# A two-helix minibinder against a DUF6933 domain

A tryptophan juts from one helix of our target, with a leucine and a tyrosine beside it and arginines on either side. The target is a DUF6933 domain-containing protein from the Bacteroidota/Chlorobiota group, and our binder has 63 residues. Every structure and effect here comes from computer predictions judged at the interface, and none is measured.

Here is the target: MLKTLIYATKKLLERAKKWETKALEDGLIREDGLLAAWYATYAIVEKQHVVVLVNDPTFLTVVIHVKEFKLNPAETMRAAIEPLLGDMQIDSNRIAKLLSAVESVRYLPTQNRSMVSRLDRVMLYVTWRIRDARSLPRINMEMTDELYKDGPAKQERVDDYQTPRSRLAAEPGLDAD

And here is the starting binder: MILKLAIEKRETLDILYEAYLKEKKENPKNSEEIKEKFIKKASEVEKTYRAKIEREKRREREQ

Computed backbone of the complex, before any changes:
């Protein structure tokens, strides 16, 4: 069974306990699918309560209002992700396959310091965009084209930079079926 | 051209981010002020490069 793992910061975990305690249950949890695992935090920016989620390994980013997310996390994530995949011109069958990994949500403490650092940086970029009065759907689209450097090398230029769009387009995970 | 501008923007933001991390480590009590300073600087860099990139996109379409 596919499960969506949300590796949540302390800020988000404390609030998620109030939303749904079953999603915090211990046990053997497996990640399947390219969009199954996310790092996430909670923030208040310009009186908007938001959850910011960053996919491991593509860095695809979605920002969702807490009032919608807390009611049905998986459905609101799918609704936020689907337009981004459509903009990448991914066909509907592949979109459905990718989104099939976004179901039953489970919250875990964060475990990967490099991903937490990336989430913190993403949060700064989301913050200034919200302050610039951009809609969340627009912010999500803009973050899809944010450049990330994959390696530690300091002098590489073009070949080291990838976007969430390019990383997701390069993943062969669905073709293995 | 457009890719070179995007890389320049990212390199500039990386420099600002490294300075932000250093300031936060050295002055943890002031972390909110340091964060706000970074956000202001980063948004100005983004605004500058967005204008440059949009100008280049228009020029390429009109040719």

The tryptophan is W128. Residues we meet with numbers above 100 are the target's, and the rest are the binder's. We compare each mutant with the working design, the best one so far.

## The first helix, from R121 to the target's loops

We begin with L13D/Y20I, which is expected to hurt. L13 has a backbone hydrogen bond to R121, whereas aspartate there lies against Y125. On the same helix, Y20 rests on L124, and isoleucine loses that contact. Either a charge beside an aromatic ring or the uncovered leucine could be the cost.

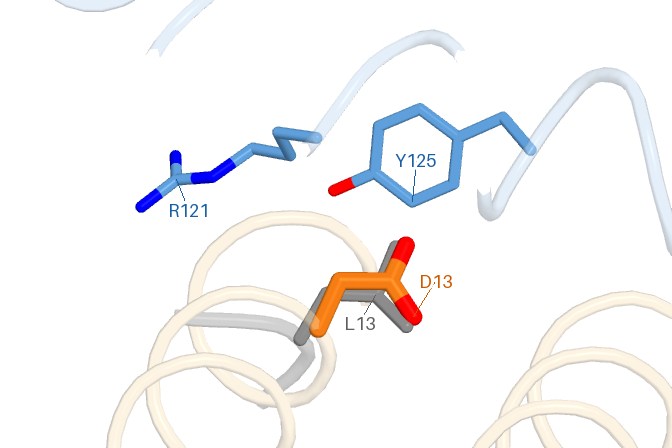
L13D near R121 and Y125, with the old side chain gray, the new one orange and target residues blue. Only one of the repeated predictions is pictured each time, with dashes for its possible hydrogen bonds; some don't hold up in repeat predictions, and the text doesn't count them.

A6I/I7F is expected to hurt badly, and the binder can no longer be placed reliably. A6 only grazes L147, while I7 fits against V158 and Y161. Both replacements are bulkier, so crowding against the target is plausible.

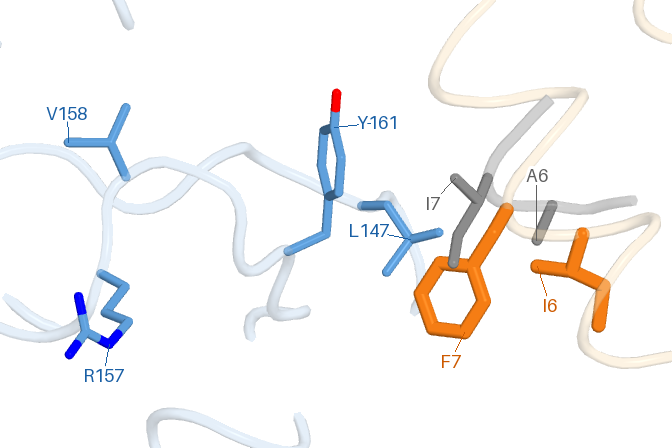
A6I and I7F with target residues L147, V158 and Y161.

With I7V/R50P, we expect little difference. Valine keeps the contacts with V158 and Y161. On the second helix, proline removes a positive charge near R134 and makes no lasting contact, while K47 picks up W128 and D132. Position 7 apparently tolerates a smaller hydrophobic residue.

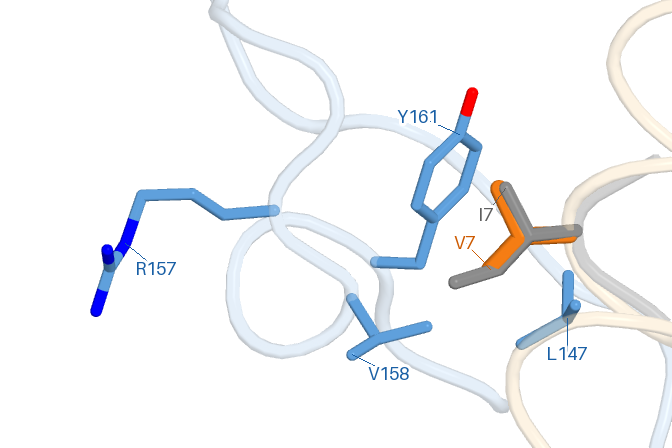
I7V beside L147, V158 and Y161.

K9R/D14T is expected to help greatly and becomes the working design. K9 has no stable partner, but arginine forms a salt bridge with E146, despite nearby R129. Threonine swaps D14's salt bridge with R121 for a hydrogen bond. Meanwhile R10 gives up E146, and L13 trades its bond to R121 for contact with Y125. The new pairing may suit the site better, though we cannot credit either change alone.

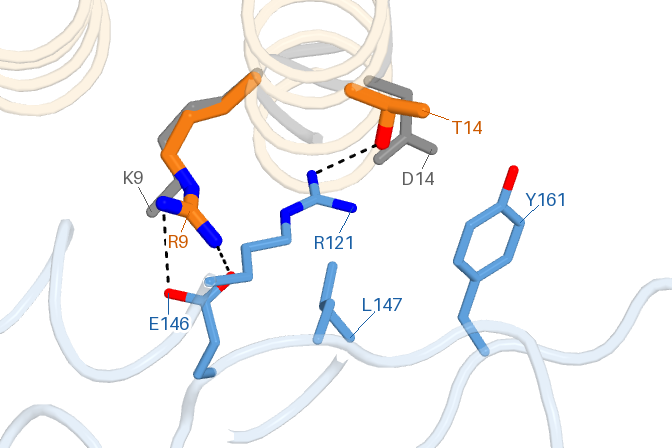
K9R and D14T with R121, E146, L147 and Y161.

L13A/R50M leaves the prediction essentially level, so we do not keep it. Alanine still touches Y125, suggesting that leucine's full length is dispensable. Methionine removes the positive charge near R134 and R138 but finds no partner.

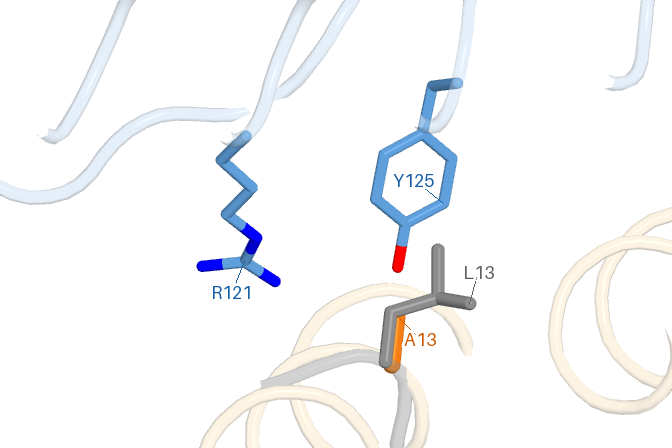
L13A next to R121 and Y125.

## The surface around L124 and the flanking charges

For Y17L/F38R, the prediction is that it hurts severely, with no trustworthy complex. Y17, on the first helix, lies across R121 and L124, and F38 meets L124 from the second. Shrinking one ring and replacing the other with a charge probably disrupts this hydrophobic cluster.

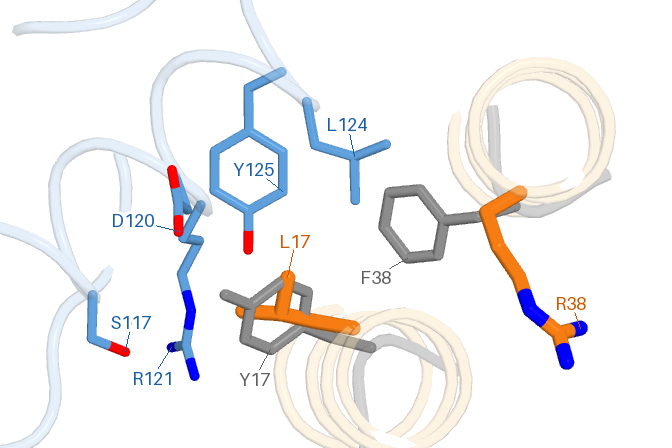
Y17L and F38R around R121, L124 and Y125.

L13V/I39V is also expected to hurt a great deal, leaving the binder's position uncertain. L13 touches Y125, and I39 spans L124, T127 and W128. Valine may be too short at 39. At 13, where alanine is tolerated, its branched shape and weaker helix preference would be likelier problems than its length.

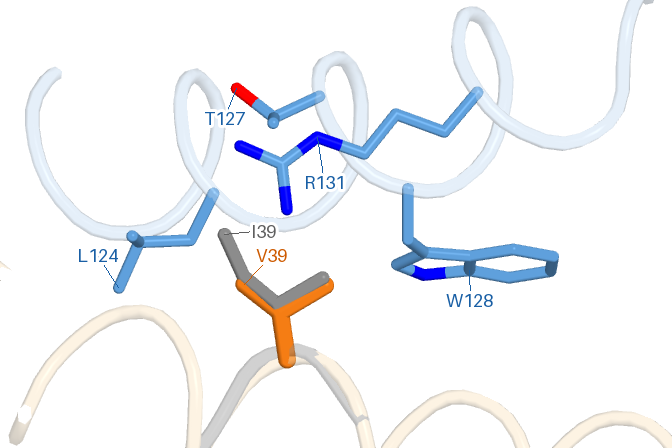
I39V, laid onto the working design's pose, beside L124, T127 and W128.

The single change E11K is expected to hurt sharply. E11, on the first helix, lies against Y161 and hydrogen-bonds to it. Lysine instead forms a salt bridge with E156, while R10 regains E146 and T14 loses its bond to R121. With these neighbours, the new salt bridges seem not to repay the losses.

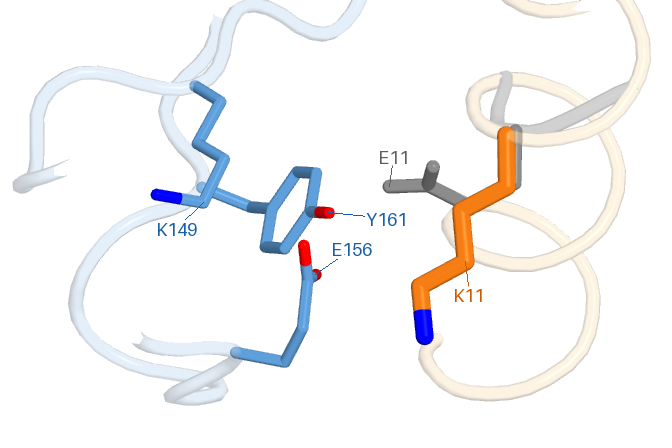
E11K among K149, E156 and Y161.

We expect E36D/R50D to hurt considerably. E36, on the second helix, pairs with R131, and the shorter aspartate loses that link. D50 might seem suited to the nearby R134 and R138, but the binder settles differently and D50 merely brushes R121. With the whole arrangement altered, blame is hard to assign.

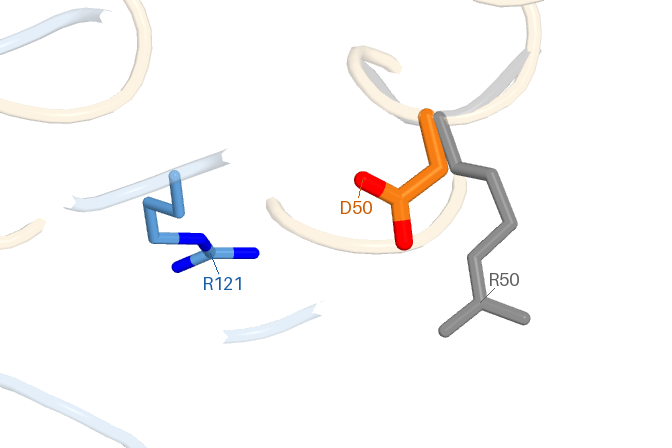
R50D near R121, with the old binder laid onto the new pose.

A6P/E11R should hurt heavily, according to the prediction, which finds no convincing placement. Proline can distort the first helix where A6 skims L147, and arginine replaces the glutamate bonded to Y161. Either could be responsible.

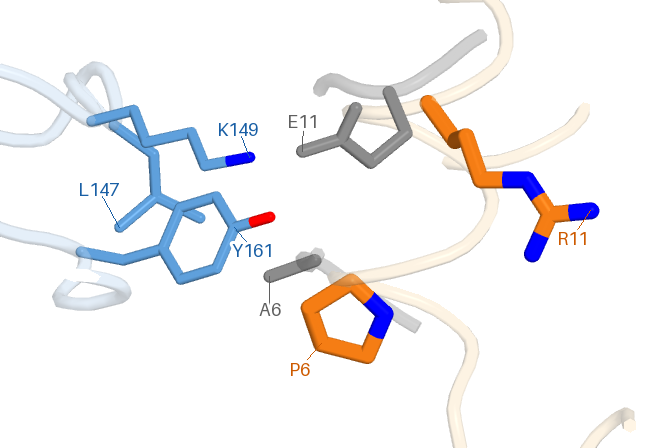
A6P and E11R, laid onto the working design's pose, with L147, K149 and Y161.

Y20L alone is expected to hurt a lot. Tyrosine sits against L124, whereas leucine hardly reaches it. Isoleucine loses this contact too, so the ring's reach and broad face probably matter more than hydrophobicity alone.

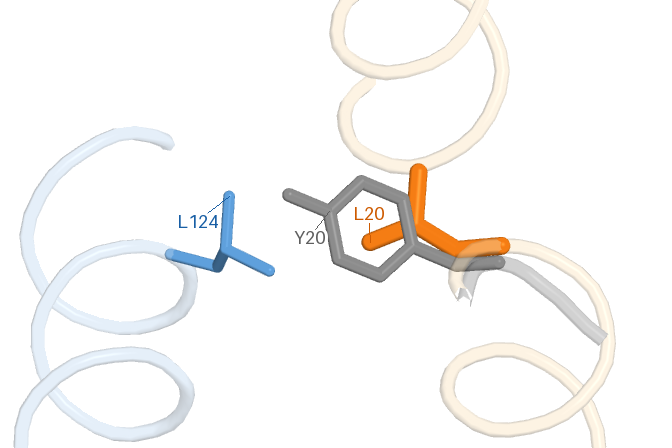
Y20L opposite L124.

## W128 and the polar rim of the site

E46D is expected to help, and we carry it forward. On the second helix, E46 touches W128 and pairs with R129. Aspartate keeps both and adds a salt bridge with R134. The shorter side chain seems to hold its charge where both arginines can reach it.

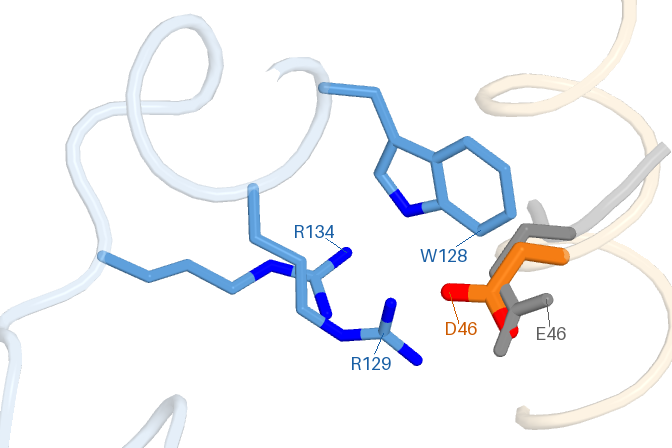
E46D with W128, R129 and R134.

For R10H/E11K, the expectation is that it helps, and it joins the working design. R10 touches L147, K149 and Y161 but puts a positive charge near R121. Histidine, mostly neutral, sits against L147, Y148 and Y161 and hydrogen-bonds to the L147 backbone. K11 again exchanges Y161 for E156.

Recall that E11K alone is expected to hurt. Removing the neighbouring arginine may make its charge easier to accommodate, or histidine may outweigh its cost. Position 46 also differs now, so the comparison is imperfect.

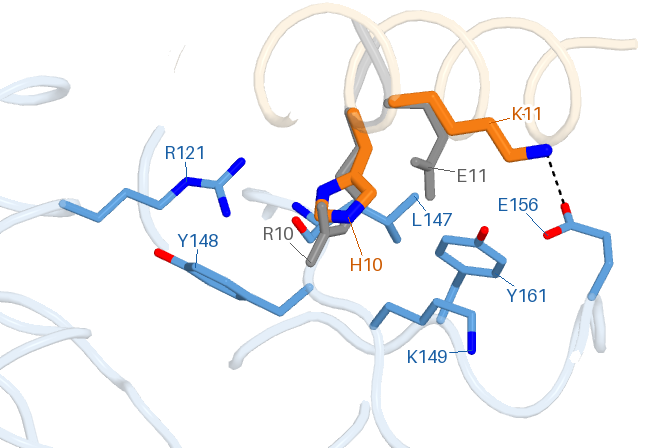
R10H and E11K with R121, L147, Y148, E156 and Y161.

R9I/D46N is expected to hurt substantially. Isoleucine loses the salt bridge with E146. Asparagine still touches W128 but drops the pairing with R134, the arginine D46 holds in the current model. L13 and F38 also come off W128, and I39 off L124. The lost charges may help hold the hydrophobic contacts in register.

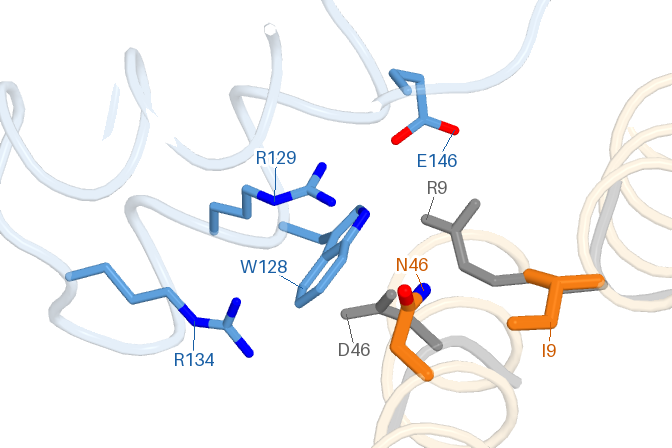
R9I and D46N with W128, R129, R134 and E146.

On its own, D46I is expected to hurt just as clearly, by a wide margin, and no dependable complex emerges. Isoleucine could in principle lie against W128, but it cannot pair with R134. This supports a need for negative charge here, although its branched bulk may also interfere.

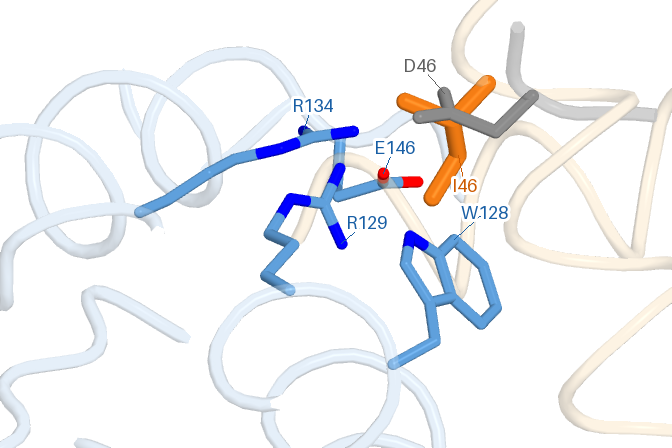
D46I, laid onto the working design's pose, among W128, R129, R134 and E146.

I39L is expected to make no real difference, so isoleucine stays. Leucine covers the same L124, T127 and W128, suggesting that either shape serves at this size.

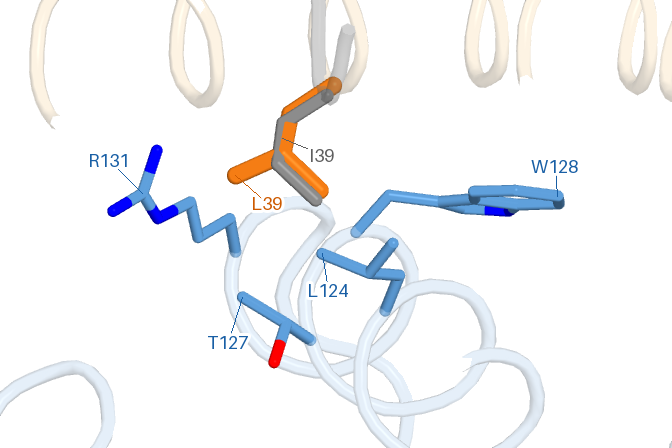
I39L against L124, T127 and W128.

## The whole interface

The best design overall carries K9R/R10H/E11K/D14T/E46D. It is predicted to be far better than the start, with a confidently modelled interface.

Its sequence is: MILKLAIERHKTLTILYEAYLKEKKENPKNSEEIKEKFIKKASEVDKTYRAKIEREKRREREQ

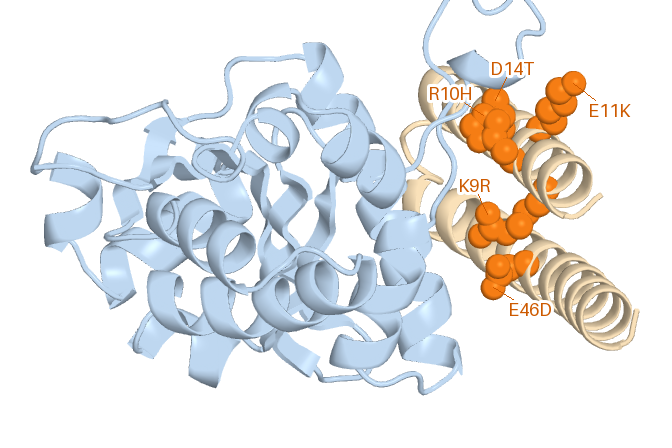
The final complex, with the target pale blue, the binder pale orange and the changed side chains as orange spheres.

So what does this target want? The predictions favor a hydrophobic cover over L124, Y125 and W128. That means tyrosine at binder position 20, isoleucine or leucine at 39, and leucine or alanine at 13. The rings at 17 and 38 look worth keeping, though they are only tested together. Toward the target's loops, isoleucine or valine suits position 7, next to a small residue at 6.

Around that cover, the predictions favor aspartate at 46 facing R129 and R134, and glutamate at 36 facing R131. They also favor two pairs: R9 with T14, reaching E146 and R121, and H10 with K11, reaching the L147 backbone and E156. Position 50 accepts neutral replacements.

The predictions argue against aliphatic residues at 20, losing the acid at 46, and placing a positive charge at 11 while R10 remains. Extra bulk at 6 and 7, proline at 6, and valines at 13 and 39 also look risky, though each of those warnings rests on paired changes.